Client: The target is a DUF721 domain-containing protein from Bacteroidales, possibly just one domain of it.

Target sequence: MQRKDAQKLSELLPQILADQQLDRRLDETQAAVLWKEIFGEAVARYTTQVYVRAGVLYVSLSSAVLRNELLSCKKSLLHRLNEEMGRLVVKDIILR

Starting nanobody, numbered sequentially: EVQLVESGGGLVQAGGSLRLSCVASGITGNLFLMAWYRQPPGNERDWVATIFKLLTFSADSVKGRFTVSRDNAKNTLYLQMNSLEPEDTATYYCWDFSYSIWGQGTLVTVSS

Predicted structure:
Amino acid sequence: MQRKDAQKLSELLPQILADQQLDRRLDETQAAVLWKEIFGEAVARYTTQVYVRAGVLYVSLSSAVLRNELLSCKKSLLHRLNEEMGRLVVKDIILR
Amino acid sequence: EVQLVESGGGLVQAGGSLRLSCVASGITGNLFLMAWYRQPPGNERDWVATIFKLLTFSADSVKGRFTVSRDNAKNTLYLQMNSLEPEDTATYYCWDFSYSIWGQGTLVTVSS
């Protein structure tokens, strides 16, 4: 659908905000998918749940040993994930 | 500059063994998550084995035959391949998570 310059700002602002919210949810969904894809097959196998809420990635792992090792490198994991996204989507990782 | 260089590939008869090496250079800290992948001729790259600190993981197709290990003093990742089969013919690549880099690959050819 094409639009001309005549649309009022008051009509555009809710649409712009809704589009920005959708983009954030898509980014958060992609970040959760990337956790399973970029950290290797071994990490993917032990991940039982992964989601993003309010910029925080929550990861549930079925191996306490793997979880503890990942916790010790959380800064590297966070940096790598946001690099793959191309922007700062995730501000922290919570490993359960 | 961080680089990964694989070596140890070659031609081997079925049932034979090879040990691949991947030397990491230009690093300033410990590498904690590394893996071996392989690309059979004309096919996509497949995961082979991963080492994460002291933990190791292997694909089902190589479990019991291939062993991944690491010498931190030499910054070298190893893949010991035993009981090789023609289906193991591939270019084997070393991968590092921290630097997001791959090696150039080393070719393994297993003849029947």
């Amino acid at each position: 659908m094409q639009r001309k310059d005549a649309q009022k700002l008051s009509e555009l602002l809710p649409q712009i905000l809704a589009d920005q919210q959708l983009d954030r949810r898509l980014d958060e969904t992609q970040a959760a998918v990337l956790w399973k894809e970029i950290f290797g097959e071994a990490v993917a196998r032990y991940t039982t749940q992964v989601y993003v809420r309010a910029g925080v990635l929550y990861v549930s792992l079925s191996s306490a040993v793997l979880r503890n090792e990942l916790l010790s490198c959380k800064k590297s994991l966070l940096h790598r994930l946001n690099e793959e996204m191309g922007r700062l989507v995730v501000k922290d990782i919570i490993l359960r | 500059e961080v680089q990964l260089v694989e070596s140890g590939g070659g031609l081997v008869q079925a049932g034979g063994s090879l040990r691949l090496s991947c030397v990491a250079s230009g690093i300033t800290g410990n590498l904690f998550l590394m893996a071996w992948y392989r690309q059979p001729p004309g096919n996509e790259r497949d995961w082979v084995a991963t080492i994460f600190k002291l933990l190791t993981f292997s694909a089902d197709s190589v479990k019991g035959r291939f062993t991944v290990s690491r010498d931190n003093a030499k910054n070298t990742l190893y893949l010991q391949m035993n009981s090789l089969e023609p289906e193991d013919t591939a270019t084997y690549y070393c991968w590092d998570f921290s630097y997001s880099i791959w090696g150039q690959g080393t070719l393994v050819t297993v003849s029947s």

Consultant: Every structure here is computed, and every verdict on binding comes from those predicted interfaces rather than from measurement.

Client: Does F52V/K53N/S98L/S100N make this binder stickier to the target?

Consultant: Yes, it is predicted to be stickier. In CDR2, Phe52 lies against target Leu66, Glu69, Leu70 and Cys73, while the smaller Val52 keeps only Leu66. Asn53 trades lysine's salt bridge to target Glu69 and hydrogen bond to Ser72 for a hydrogen bond to Glu69. In CDR3, Leu98 grazes target Arg80, and Asn100 hydrogen-bonds to both Arg80 and Glu84, where serine reached only Arg80. The binder's framework also gains contacts, so the whole face may sit better. This candidate becomes the template, the design that further substitutions build on.

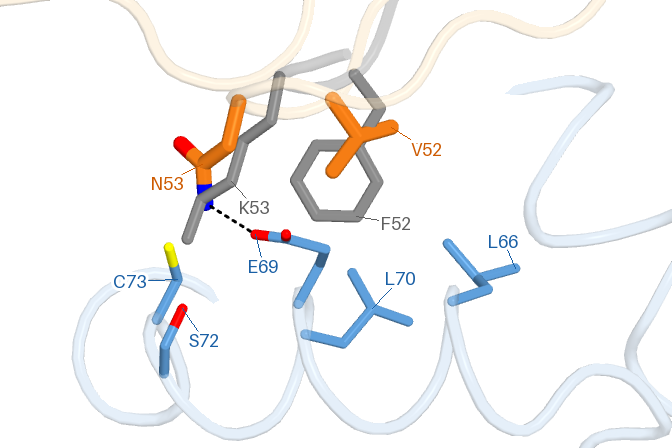
F52V and K53N near target Leu66, Glu69, Leu70, Ser72 and Cys73, with old side chains gray, new ones orange and target residues blue. Only one of the repeated predictions is pictured each time, with dashes for its possible hydrogen bonds; the text goes by what most predictions agree on, which may be fewer bonds.

Client: Would N53T/F57Y/L98F/N100Y disrupt binding?

Consultant: Yes, predicted binding is badly disrupted, with no reliable pose. The substitutions remove both hydrogen-bonding asparagines and add a hydroxyl to the binder's Phe57, which rests on target Ala42, Tyr46 and Leu66. Any of these could be responsible.

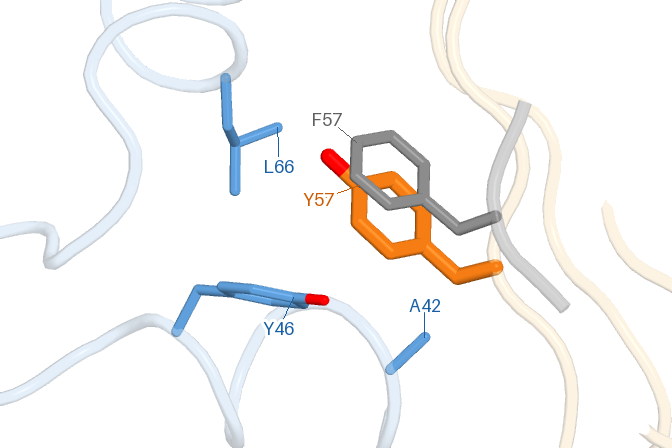
F57Y beside target Ala42, Tyr46 and Leu66.

Client: Is the F57R/F97V variant a stronger binder?

Consultant: No, it is predicted to be far weaker, and its placement is uncertain. Arginine brings a charge to the largely nonpolar patch under the binder's Phe57. Valine replaces the CDR3 ring that touches target Ile38, Phe39, Leu77 and Arg80. This pair alone cannot tell us which matters.

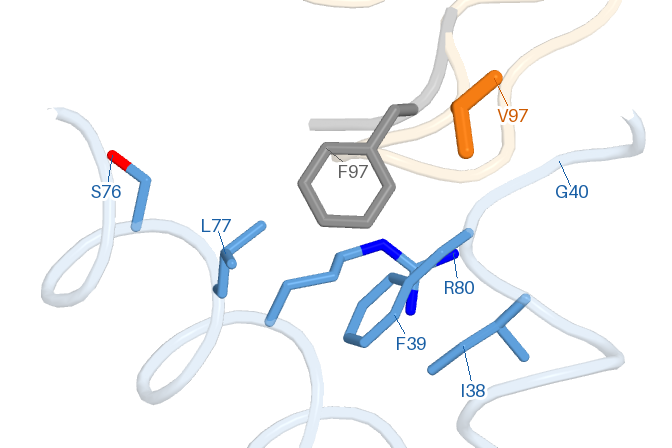
F97V, laid onto the template's pose, near target Ile38, Phe39, Leu77 and Arg80.

Client: Would F97L/L98E hurt the binder's grip?

Consultant: Yes, it is expected to weaken binding. The binder loses the Phe97 ring and gains an acid at 98, where leucine only brushes target Arg80. Glutamate could in principle pair with that arginine, but there is no dependable pose to show it.

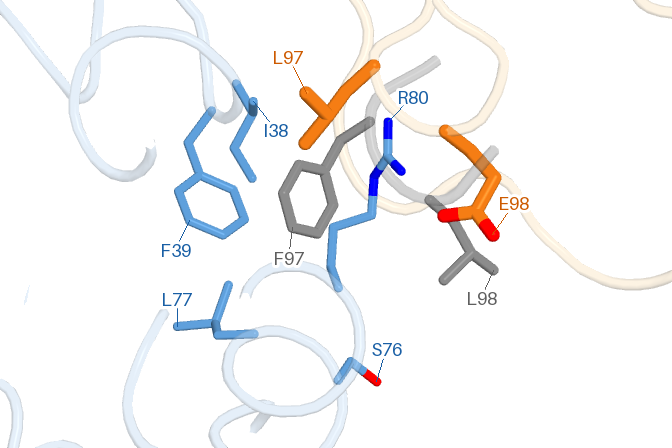
F97L and L98E near target Phe39, Ser76, Leu77 and Arg80.

Client: Does F57H/N100A make it stickier?

Consultant: No, much less sticky in the prediction, with no settled docking. Histidine is more polar than the phenylalanine it replaces, and alanine cannot make Asn100's side-chain hydrogen bonds to target Arg80 and Glu84. Both changes could cost something.

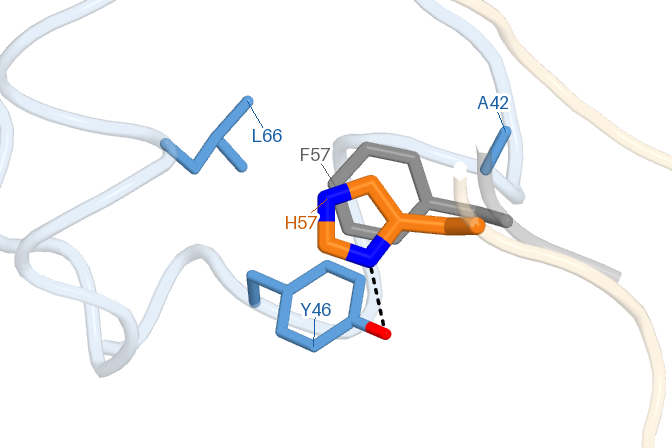
F57H beside target Ala42, Tyr46 and Leu66.

Client: Would V52D/F97W disrupt binding?

Consultant: Yes, modelled binding suffers severely and the pose is unreliable. Aspartate puts a negative charge where the binder's Val52 meets target Leu66, near the acidic Glu69. Tryptophan may also be too bulky for the space Phe97 fills.

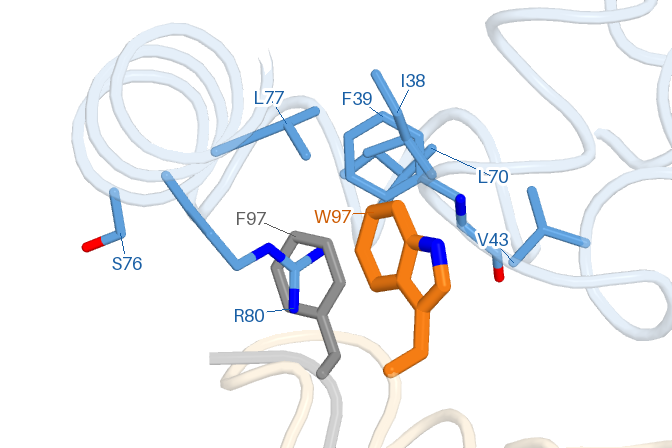
F97W among target Ile38, Phe39, Val43, Leu77 and Arg80.

Client: Is V52L/L54A/F97L/L98E a stronger binder?

Consultant: No, it is predicted to bind about as well, so the template stays. The binder's Leu52 meets target Glu69 and Leu70 instead of Leu66, and position 54 makes no lasting contact either way. Leu97 keeps target Phe39 and the backbone hydrogen bond to Arg80, which Glu98 merely skims. F97L/L98E fared worse by itself, so the CDR2 changes seem to compensate, and the ring at 97 looks dispensable in some settings.

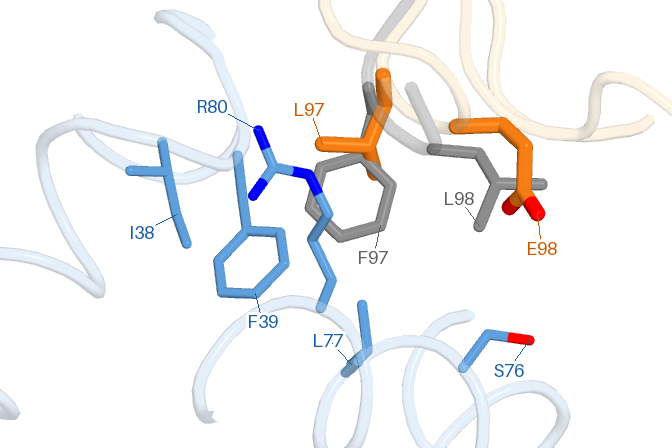
F97L and L98E with target Ile38, Phe39, Leu77 and Arg80.

Client: Would N53Y/F97N hurt its grip?

Consultant: Yes, binding is predicted to weaken, and no trustworthy pose emerges. A bulky tyrosine replaces the binder's compact hydrogen-bond donor to target Glu69, and a polar amide at 97 is probably a poor partner for target Phe39 and Leu77.

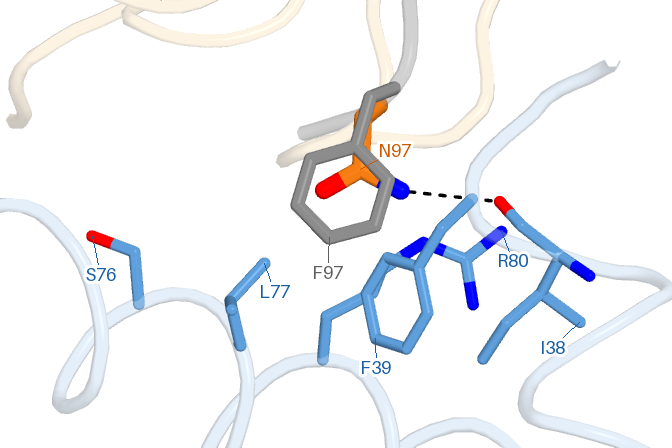
F97N near target Ile38, Phe39, Leu77 and Arg80.

Client: Does F57L/F97V make it stickier?

Consultant: Yes, much stickier by prediction, and this is the new template. Leu57 keeps target Ala42 and Tyr46 but leaves Leu66. Val97 gives up the ring's other packing yet retains target Phe39 and the backbone hydrogen bond to Arg80. The binder's Phe32, Val52 and Asn53 now press against target Glu69, so smaller nonpolar side chains may let the surfaces settle differently. F97V also appeared in the much weaker F57R candidate, making leucine clearly preferable to arginine at 57 in these models.

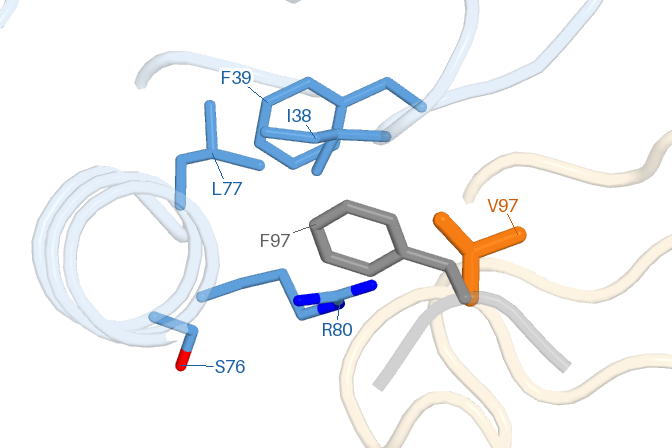
F97V beside target Ile38, Phe39, Leu77 and Arg80.

Client: Would L33A/N53S/V97G/L98A disrupt binding?

Consultant: Yes, heavily, according to the prediction, which finds no convincing pose. Every side chain shrinks. The binder's Leu33 in CDR1 has no stable target contact, but Asn53 meets target Glu69, Val97 meets Phe39 and Leu98 now meets Ser76. Stripping them together probably removes too much surface.

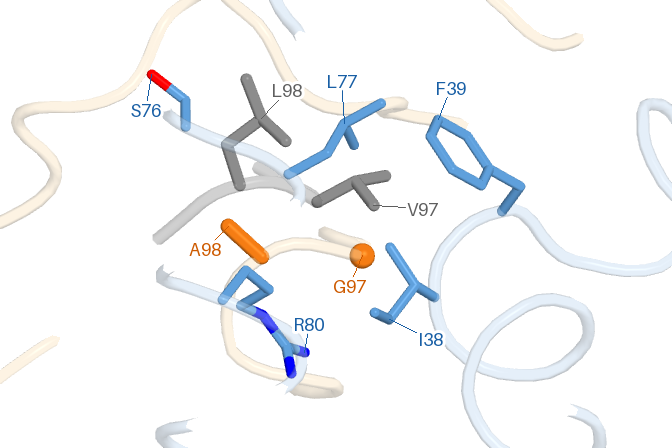
L98A and V97G near target Phe39, Ser76, Leu77 and Arg80.

Client: Is N53I/L98F a stronger binder?

Consultant: No, it is computed to be far weaker. Phe98 spreads over target Phe39, Cys73, Ser76 and Leu77, where leucine touched just Ser76. Ile53 still lies against target Glu69 but cannot hydrogen-bond through its side chain. Covering that carboxylate without a partner may outweigh the added packing, or the ring may itself fit poorly.

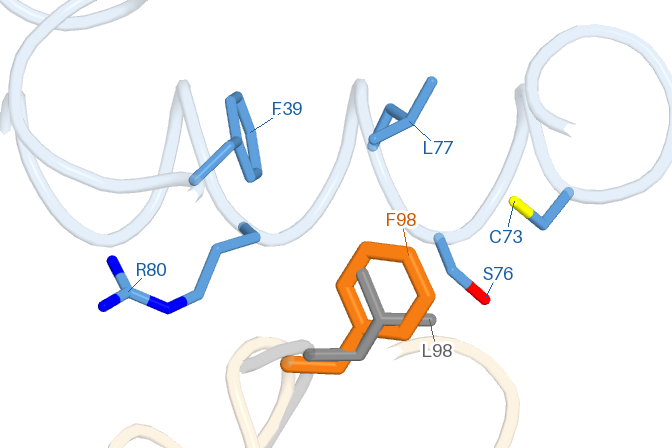
L98F against target Phe39, Cys73, Ser76 and Leu77.

Client: Would V52L/L55R hurt the grip?

Consultant: Yes, predicted binding drops sharply. Leu52 adds target Leu70 to valine's contacts, while Arg55 keeps target Val65 but loses Leu66. Since V52L was part of an earlier neutral candidate, I suspect the charge on that hydrophobic patch, although the template has changed since then.

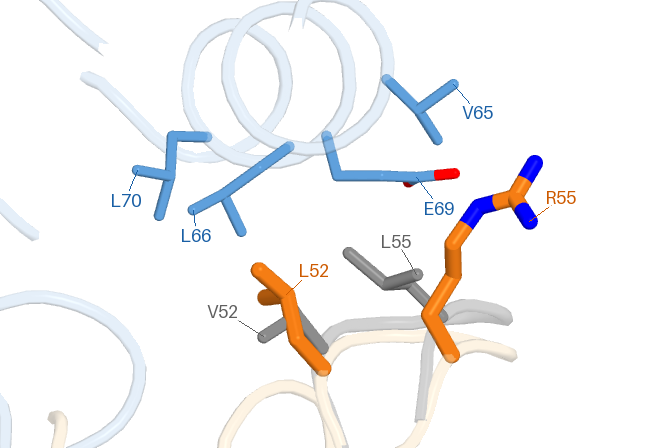
V52L and L55R near target Val65, Leu66, Glu69 and Leu70.

Client: Does F32K/L54S make it stickier?

Consultant: Yes, it is predicted to be stickier and becomes the template. In CDR1, Lys32 keeps phenylalanine's contact with target Cys73 and drops the one with Glu69. Ser54, like the leucine before it, hardly reaches target Glu69. The gains lie elsewhere: the binder's Asn53 adds a hydrogen bond to target Ser72, Leu55 meets Glu69 and Leu57 reaches Leu66. Removing bulk may let CDR2 seat more closely, and no salt bridge from the lysine appears.

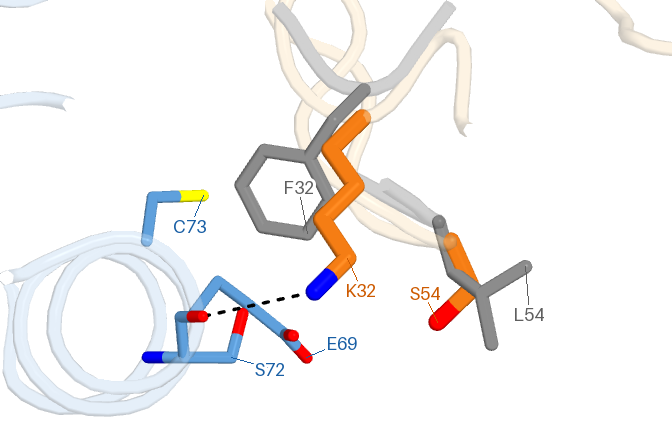
F32K and L54S near target Glu69, Ser72 and Cys73.

Client: Would L33W/L98N disrupt binding?

Consultant: Yes, the modelled loss is large. The binder's Leu33 only grazes target Leu70 and Leu77, whereas tryptophan contacts them along with Phe39 and Val43. But Asn98 gives up leucine's packing on target Cys73, Ser76 and Leu77. That loss, crowding by tryptophan, or both could explain it.

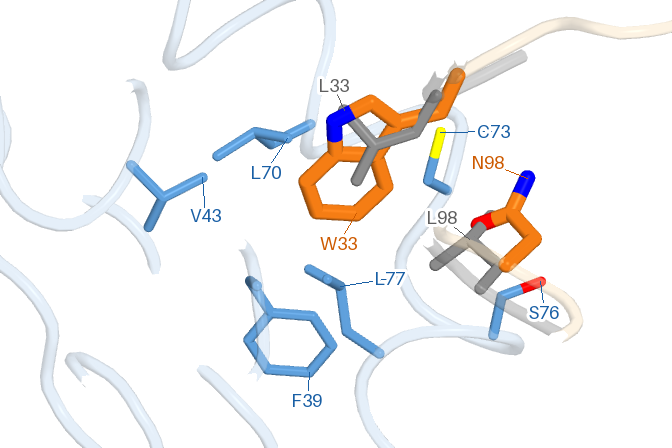
L33W and L98N with target Phe39, Val43, Leu70, Cys73, Ser76 and Leu77.

Client: Is L33Y/L98Y a stronger binder?

Consultant: No, it is expected to be much weaker. Tyr33 hydrogen-bonds to the backbone of target Phe39 and lies against Phe39, Leu70 and Leu77. Tyr98 loses target Leu77, and the binder's Lys32 leaves target Cys73. The rings may wedge the loops out of place despite the new bond.

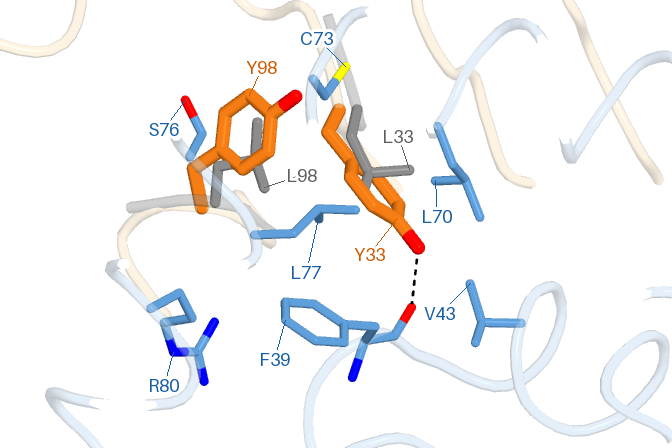
L98Y and L33Y with target Phe39, Leu70, Cys73, Ser76 and Leu77.

Client: Would L33F/V52E hurt the grip?

Consultant: Yes, it should weaken predicted binding greatly. Glu52 puts a negative charge next to target Glu69, which valine simply rested against, so repulsion is likely. Phe33 presses on target Leu70 and Leu77, while the binder's Lys32 and Leu98 lose target Cys73 and Leu77, respectively.

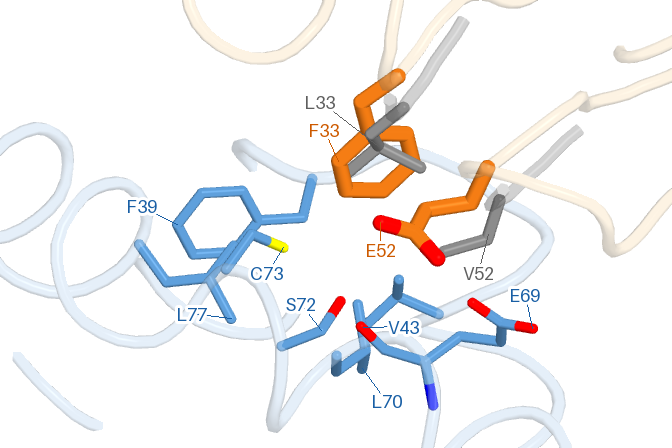
V52E and L33F near target Glu69, Leu70, Cys73 and Leu77.

Client: Does K32R/L33R/N53D/L98I make it stickier?

Consultant: No, it is predicted to be far less sticky, with no credible pose. Asp53 swaps the binder's hydrogen-bond donor for an acid facing target Glu69, and Arg33 brings a charge near target Leu70 and Leu77. These look more suspect than the conservative changes at 32 and 98, though none is isolated.

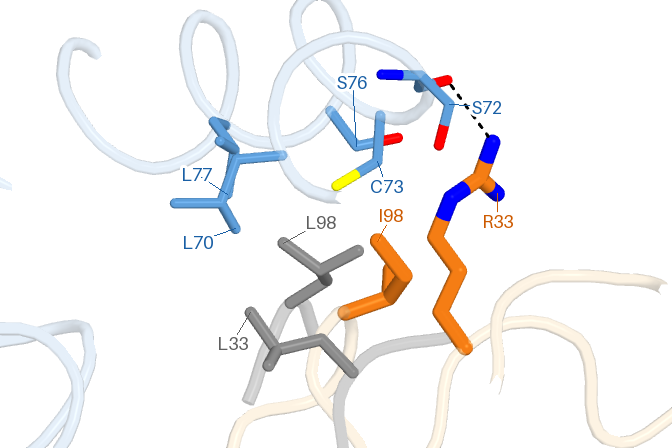
L98I and L33R near target Leu70, Cys73, Ser76 and Leu77.

Client: Would L33I/N53Q/L55I/V97L disrupt binding?

Consultant: Yes, predicted binding falls steeply, mild as these changes look. Ile33 meets target Glu69 and Leu70, and Leu97 keeps valine's contacts. The longer Gln53 still bonds to target Glu69 but misses Ser72, while Ile55 holds only target Val65, losing Leu66 and Glu69. The binder's Lys32 and Leu98 also lose packing. Shape seems to matter as much as chemical class.

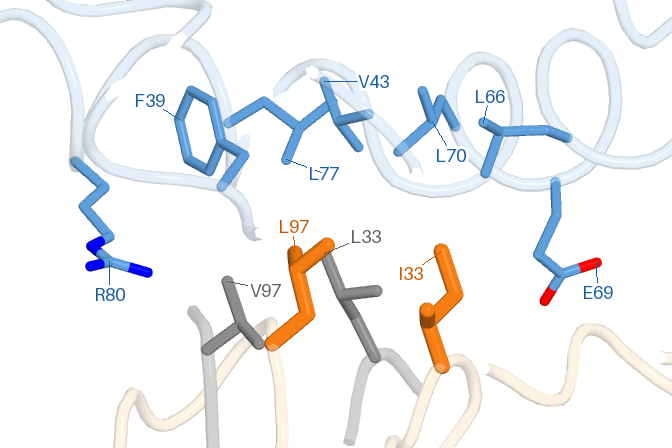
V97L and L33I near target Phe39, Glu69, Leu70, Leu77 and Arg80.

Client: Which design comes out best, and what does this target want?

Consultant: The best carries F32K/F52V/K53N/L54S/F57L/F97V/S98L/S100N. It is predicted to bind far better than the start, with a confidently modelled interface.

Final sequence: EVQLVESGGGLVQAGGSLRLSCVASGITGNLKLMAWYRQPPGNERDWVATIVNSLTLSADSVKGRFTVSRDNAKNTLYLQMNSLEPEDTATYYCWDVLYNIWGQGTLVTVSS

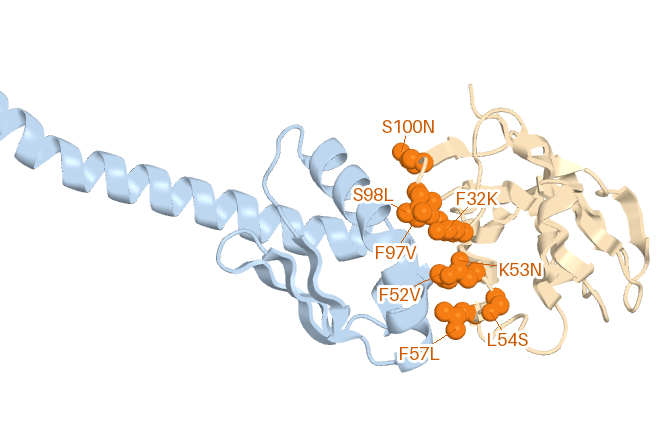
The final complex, target pale blue and binder pale orange, with side chains that differ from the start as orange spheres.

Consultant: The predictions favor modest aliphatic side chains against this mostly helical surface. The binder's Leu55 and Leu57 cover target Val65, Leu66 and Tyr46, and Val52 rests against Glu69. In CDR3, Val97 meets target Phe39 and bonds through its backbone to Arg80, while Leu98 covers Cys73, Ser76 and Leu77.

The favored polar anchor is the binder's Asn53, hydrogen-bonded to target Glu69 and Ser72. Binder Lys32 touches target Cys73, and Asn100 now simply leans on Arg80. Unchanged binder residues contribute too: Tyr37, Trp47, Thr50 and Trp95 meet the target stretch from Phe39 to Arg45.

On the binder, the predictions disfavor acids at 52 or 53, arginine at 55, polar or charged residues at 57, and aromatic rings at 33 or 98, even when they add contacts. Every candidate replacing Leu33 or Asn53 fares worse. Because the substitutions come in groups, these preferences are inferences, but together they favor a close fit over extra bulk.